# Antibody Fv design against a bacterial CARDB domain-containing protein

Target sequence: MKRALFTSLTVVLVAGLAWVRGCSGPRPQLLSARMRGPVAEATIRNTGWGEGAIQVDFRLRPRGGGAPLLRSEKATLRPRETARVEVRVDGARGDEQLDVELDYPPR

Starting Fv, numbered sequentially along each chain: VH: QITLKESGPTLVKPTQTLTLTCTFSGFSLEDGIIIDSWIRQPPGKALEWLASINQNDYKFNNPSLKSRLTVTKDTSKNQVVLTMTNMDPVDTATYYCARMDIDGSGQLEGAIWGQGTLVTVSS VL: DIQMTQSPSSLSTSVGDRVTITCRASQDIYNDLAWYQQKPGKAPKLLIYAADNLESGVASRFSGSGSGTDFTFTISSLQPEDVATYFCQQAYSFPLTFGQGTKLEIK

All structures and effects described here are computational predictions, with nothing measured in a laboratory.

## Heavy-chain Glu30→Leu

This change is predicted to be neutral. Neither glutamate nor leucine at this CDR-H1 position keeps in contact with the target, which probably explains why losing the charge matters little. The starting design remains the current lead.

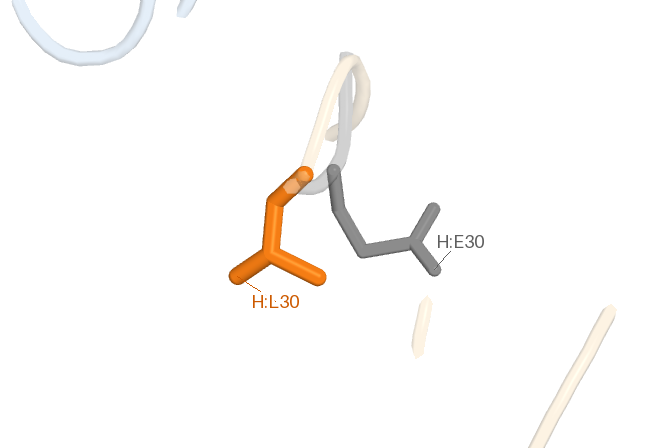
Heavy-chain Glu30→Leu, with the old binder overlaid on the new pose, the old side chain gray and the new one orange; target residues, blue in close-ups, are too distant to appear. The close-ups each come from a single predicted structure, whose polar contacts are dashed; the discussion ignores those that don't recur across predictions.

## Light-chain Tyr92→Gln

Predicted affinity falls. In the current lead, this CDR-L3 tyrosine lies against target Arg45 and hydrogen-bonds to it through its own backbone. Glutamine lacks a flat ring to support the arginine, a plausible cost, although the mutant cannot be placed reliably on the target. Tyrosine stays.

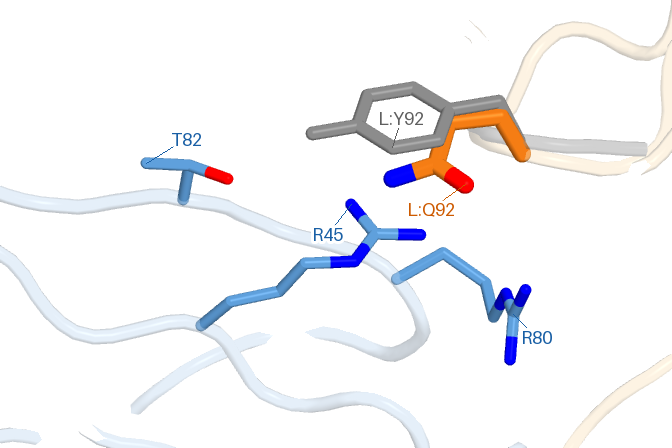
Light-chain Tyr92→Gln, overlaid on the earlier pose, with target Arg45, Arg80 and Thr82.

## Light-chain Asp32→Glu + Tyr92→Phe

Predicted affinity holds roughly steady. In CDR-L1, glutamate preserves aspartate's salt bridge to target Arg80. Phenylalanine keeps tyrosine's contacts with target Arg45 and adds a backbone hydrogen bond to Arg80, while heavy-chain Asn56 gains one to the backbone of target Ser24. Conserving the charge and the ring appears sufficient, but neither change is adopted.

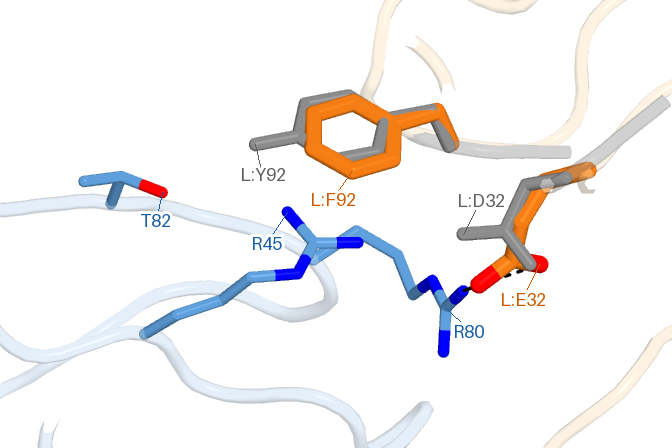
Light-chain Asp32→Glu + Tyr92→Phe beside target Arg45, Arg80 and Thr82.

## Heavy-chain Gly106→Leu

Leucine here is expected to reduce affinity. The backbone of this CDR-H3 glycine hydrogen-bonds to target Trp49 and Arg80. A bulky side chain may obstruct that close approach or distort the loop, though the mutant's pose is too uncertain to tell. Glycine is retained.

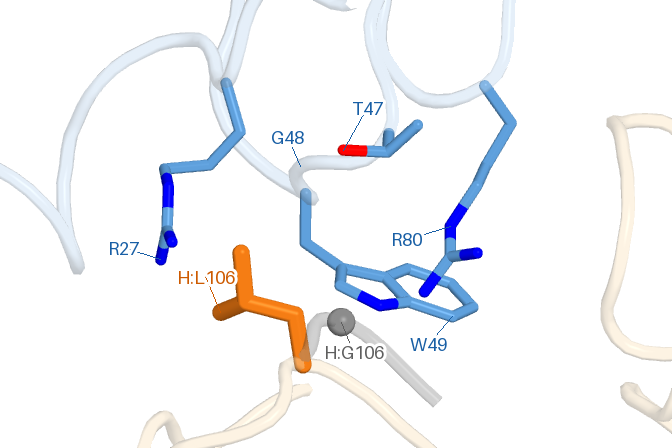
Heavy-chain Gly106→Leu with target Arg27, Thr47, Gly48, Trp49 and Arg80.

## Heavy-chain Asn54→Asp

The change is predicted to be deleterious. In CDR-H2, asparagine hydrogen-bonds to the backbone of target Trp49. Aspartate has nearly the same shape but lacks the amide's hydrogen-bond donor, so it may be unable to keep that bond. No dependable pose emerges to check this, and the current lead stands.

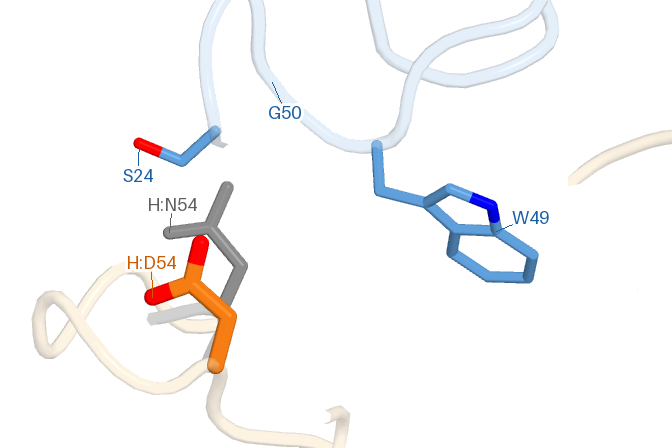
Heavy-chain Asn54→Asp near target Ser24, Trp49 and Gly50.

## Light-chain Ala91→Leu

Predicted affinity rises sharply. Alanine at this CDR-L3 position offers only a backbone hydrogen bond to target Arg80. Leucine keeps it and also reaches target Trp49, against which heavy-chain Met100 now settles too. The larger nonpolar side chain probably fills spare room beside the indole ring and buries it more fully. This mutant becomes the current lead.

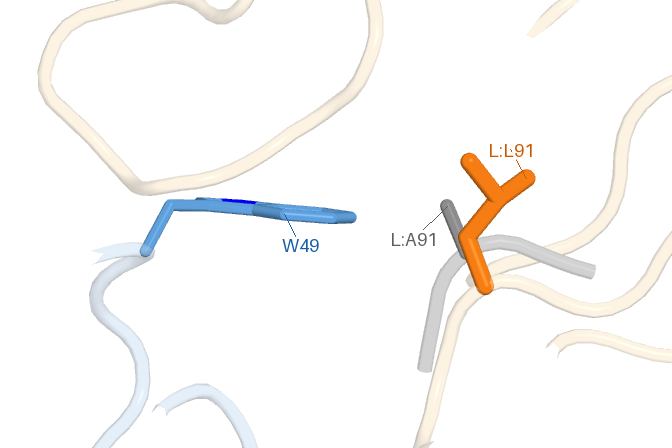
Light-chain Ala91→Leu beside target Trp49.

## Heavy-chain Gly32→Ser + Phe60→Glu

Together these changes are expected to enhance affinity. Position 32 in CDR-H1 has no lasting target contact before or after. In CDR-H2, phenylalanine's packing against target Pro79 gives way to a salt bridge between glutamate and target Arg78. That charge pairing is a plausible contributor, but the two changes are not tested apart. Both are carried forward.

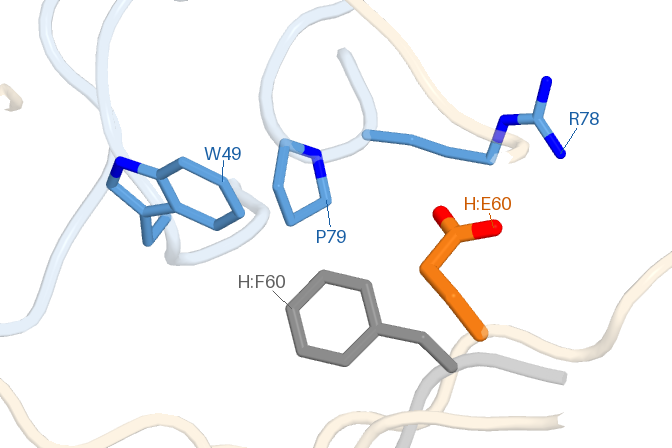
Heavy-chain Phe60→Glu with target Trp49, Arg78 and Pro79.

## Heavy-chain Glu60→Asp + light-chain Leu96→Trp

Predicted affinity falls steeply. In the current lead, the glutamate pairs with target Arg78, and the CDR-L3 leucine just grazes target Trp49. Aspartate may be too short for the salt bridge, and tryptophan may crowd the target's own indole. With two changes and no trustworthy pose, the cause stays open. Neither is kept.

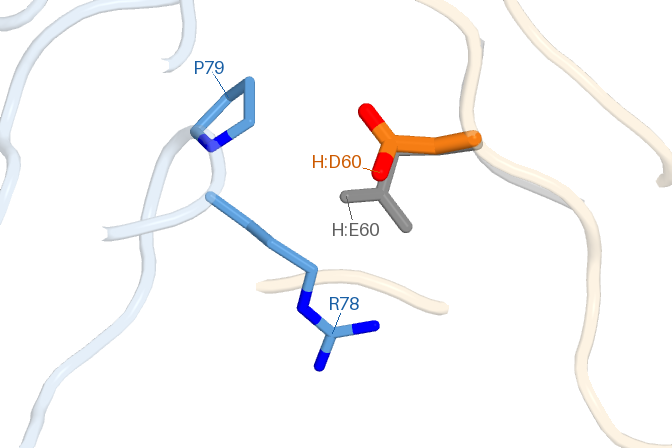
Heavy-chain Glu60→Asp, overlaid on the earlier pose, with target Arg78 and Pro79.

## Heavy-chain Ser105→Asp + Gln107→Glu

This CDR-H3 pair is predicted to be neutral. Serine only brushes target Arg27 and Thr47, whereas aspartate forms a salt bridge with Arg27. Position 107 makes no persistent contact in either form. A new salt bridge need not bring a net gain, perhaps because the charges must shed water to pair. The current lead is unchanged.

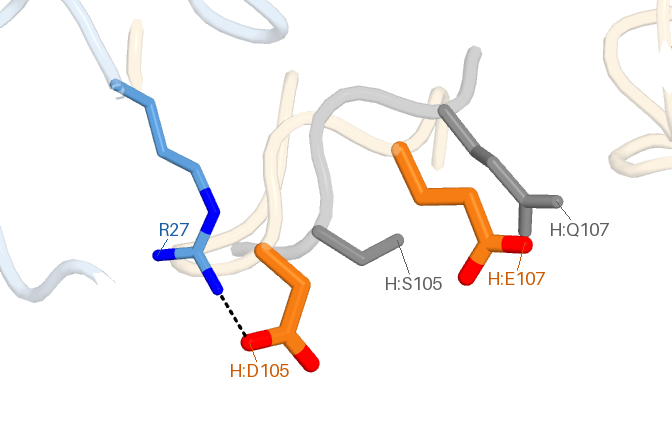
Heavy-chain Ser105→Asp + Gln107→Glu with target Arg27.

## Heavy-chain Gly104→Arg + light-chain Asp32→Phe

The combination is expected to reduce affinity greatly. Arginine keeps glycine's backbone hydrogen bond to target Arg27 and adds contact with target Trp19, but brings positive charge to an arginine-rich surface. Phenylalanine rests against target Arg80 without replacing the lost salt bridge.

Elsewhere, light-chain Tyr92 gains a backbone hydrogen bond to target Arg80, and heavy-chain Met100 loses contact with target Trp49. Poorer charge matching could implicate either change, and both are discarded.

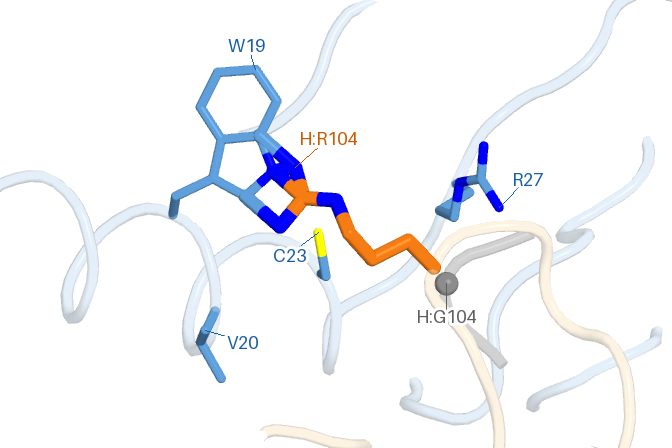
Heavy-chain Gly104→Arg with target Trp19, Val20, Cys23 and Arg27.

## Heavy-chain Ile35→Val + Tyr58→Gly + Ser105→Asp

These three changes are predicted to be beneficial. The smaller valine in CDR-H1 still meets target Trp49. Glycine in CDR-H2 gives up tyrosine's contacts with target Glu51 and Pro79, and aspartate again turns a glancing contact with target Arg27 into a salt bridge.

Heavy-chain Gln55 also gains a hydrogen bond to target Ser24, and heavy-chain Glu60 now lies against target Pro79, suggesting that CDR-H2 fits more closely. Since Ser105→Asp was earlier part of a neutral pair, its salt bridge cannot simply be given the credit. All three changes enter the current lead.

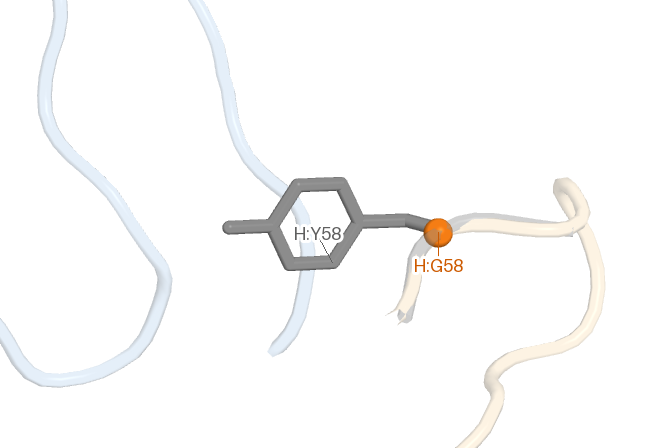
Heavy-chain Tyr58→Gly, with the old binder overlaid on the new pose and no target residue near enough to draw.

## Heavy-chain Asn56→His + light-chain Tyr92→Gln

Predicted affinity falls for this mutant. Histidine in CDR-H2 touches target Ser24 as asparagine does, but neighbouring heavy-chain Gln55 loses its hydrogen bond to that serine. The new light-chain glutamine retains tyrosine's contacts with target Arg45 and even adds a hydrogen bond. Tyr92→Gln was also unfavorable alone, so the missing ring is a reasonable suspect, though histidine may contribute. The pair is dropped.

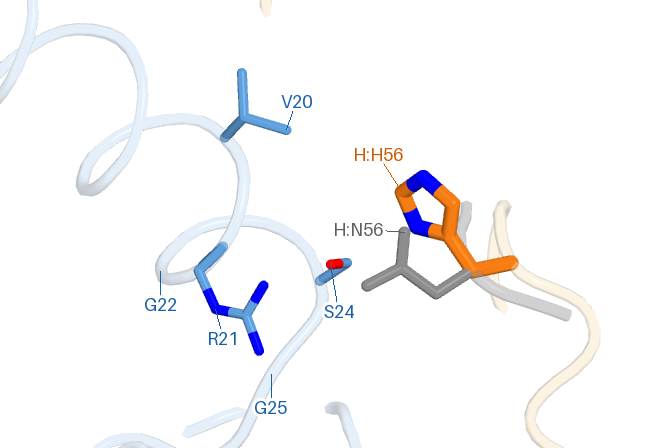
Heavy-chain Asn56→His with target Val20, Arg21, Gly22, Ser24 and Gly25.

## Light-chain Tyr92→Asp + Phe94→Leu

These CDR-L3 changes are predicted to be deleterious. Aspartate keeps the backbone hydrogen bond to target Arg45 and trades ring packing for a salt bridge. Phenylalanine sits against target Trp49, Pro79 and Arg80, which leucine scarcely reaches. Heavy-chain Glu60 also ends up near the like-charged target Glu51. The salt bridge apparently cannot offset the lost packing and possible repulsion, so both rings stay.

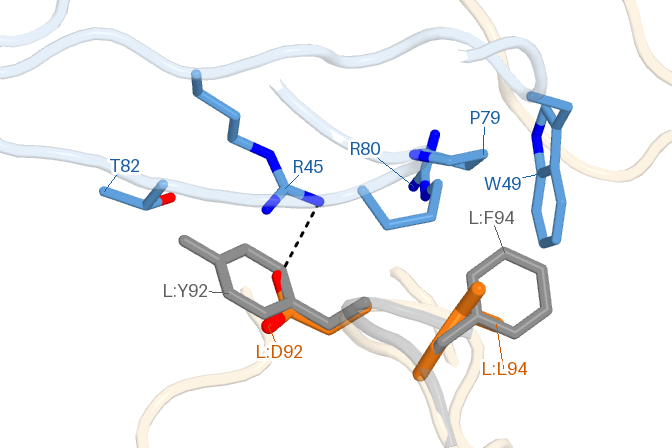
Light-chain Tyr92→Asp + Phe94→Leu with target Arg45, Trp49, Pro79, Arg80 and Thr82.

## Heavy-chain Val35→Asn + light-chain Phe94→Leu

This pair is expected to reduce affinity. Polar asparagine makes only marginal contact with target Trp49, where valine packs against it. Leucine again just skims target Trp49, Pro79 and Arg80, and heavy-chain Glu60 again approaches target Glu51. Both changes seem to loosen the nonpolar enclosure of the tryptophan, and neither is carried forward.

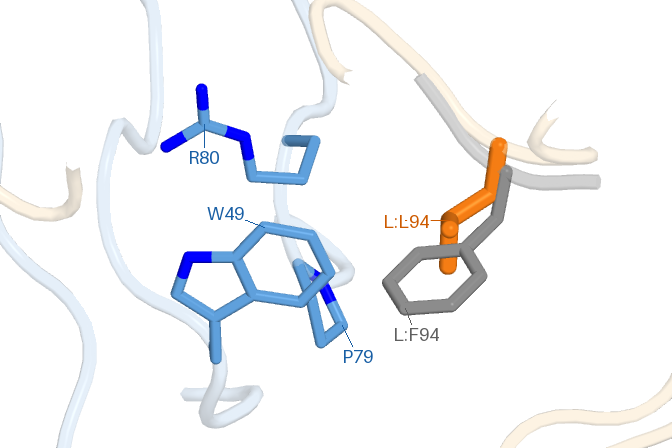
Light-chain Phe94→Leu beside target Trp49, Pro79 and Arg80.

## Light-chain Phe94→Tyr

Predicted affinity is essentially unchanged. Tyrosine covers target Trp49, Pro79 and Arg80 as phenylalanine does. Taken with the leucine mutants, this suggests that the ring matters and the hydroxyl adds little. Phenylalanine remains.

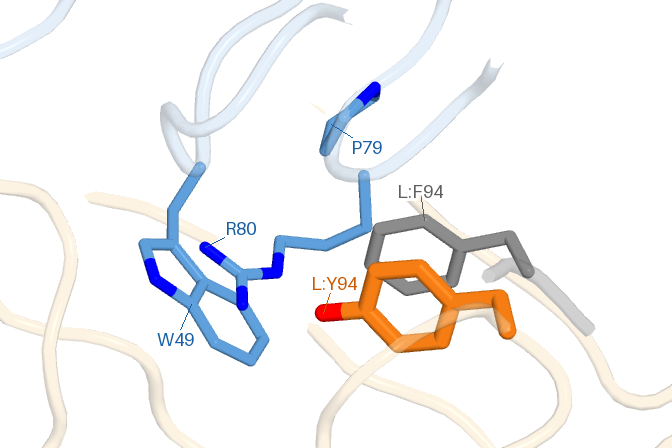
Light-chain Phe94→Tyr beside target Trp49, Pro79 and Arg80.

## The resulting design

The best design combines light-chain Ala91→Leu with heavy-chain Gly32→Ser + Ile35→Val + Tyr58→Gly + Phe60→Glu + Ser105→Asp. Its predicted affinity is far above that of the starting Fv, and its interface is modelled with confidence.

Final sequence: VH: QITLKESGPTLVKPTQTLTLTCTFSGFSLEDSIIVDSWIRQPPGKALEWLASINQNDGKENNPSLKSRLTVTKDTSKNQVVLTMTNMDPVDTATYYCARMDIDGDGQLEGAIWGQGTLVTVSS VL: DIQMTQSPSSLSTSVGDRVTITCRASQDIYNDLAWYQQKPGKAPKLLIYAADNLESGVASRFSGSGSGTDFTFTISSLQPEDVATYFCQQLYSFPLTFGQGTKLEIK

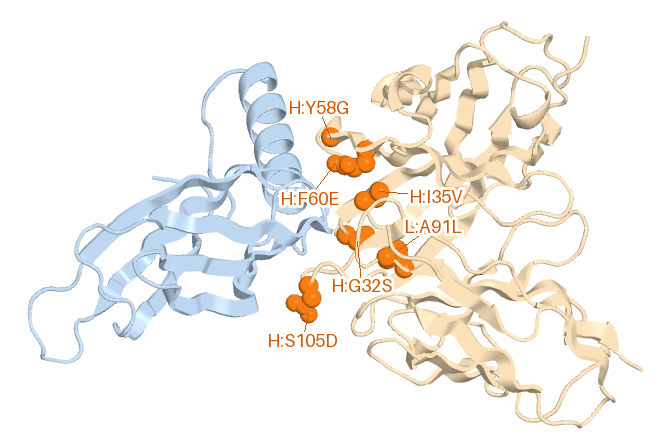
The whole final complex, with the target pale blue, the binder pale orange and side chains that differ from the start as orange spheres.

## What this target wants from a binder

Above all, the predictions favor a snug nonpolar pocket around target Trp49. Heavy-chain Val35, Met100 and Ile102 line it together with light-chain Leu91, Phe94 and Leu96. Leucine at light-chain 91 is the one large gain traced to a single change. Light-chain 94 suits phenylalanine or tyrosine, as does light-chain 92, which lies against target Arg45.

Around the pocket, they favor acidic side chains facing the target's arginines: light-chain Asp32 (or glutamate) for Arg80, heavy-chain Glu60 for Arg78 and heavy-chain Asp105 for Arg27. These positions were varied only in combinations, so their individual worth is uncertain. The predictions also favor keeping heavy-chain Asn54 and Gly106, which both hydrogen-bond to target Trp49.

They argue against bulk at heavy-chain 106, an acid at heavy-chain 54 and loss of the ring at light-chain 92. Combined changes also caution against losing the ring at light-chain 94, putting polar or oversized residues in the pocket, shortening heavy-chain Glu60, removing the acid at light-chain 32 and adding positive charge near target Arg27.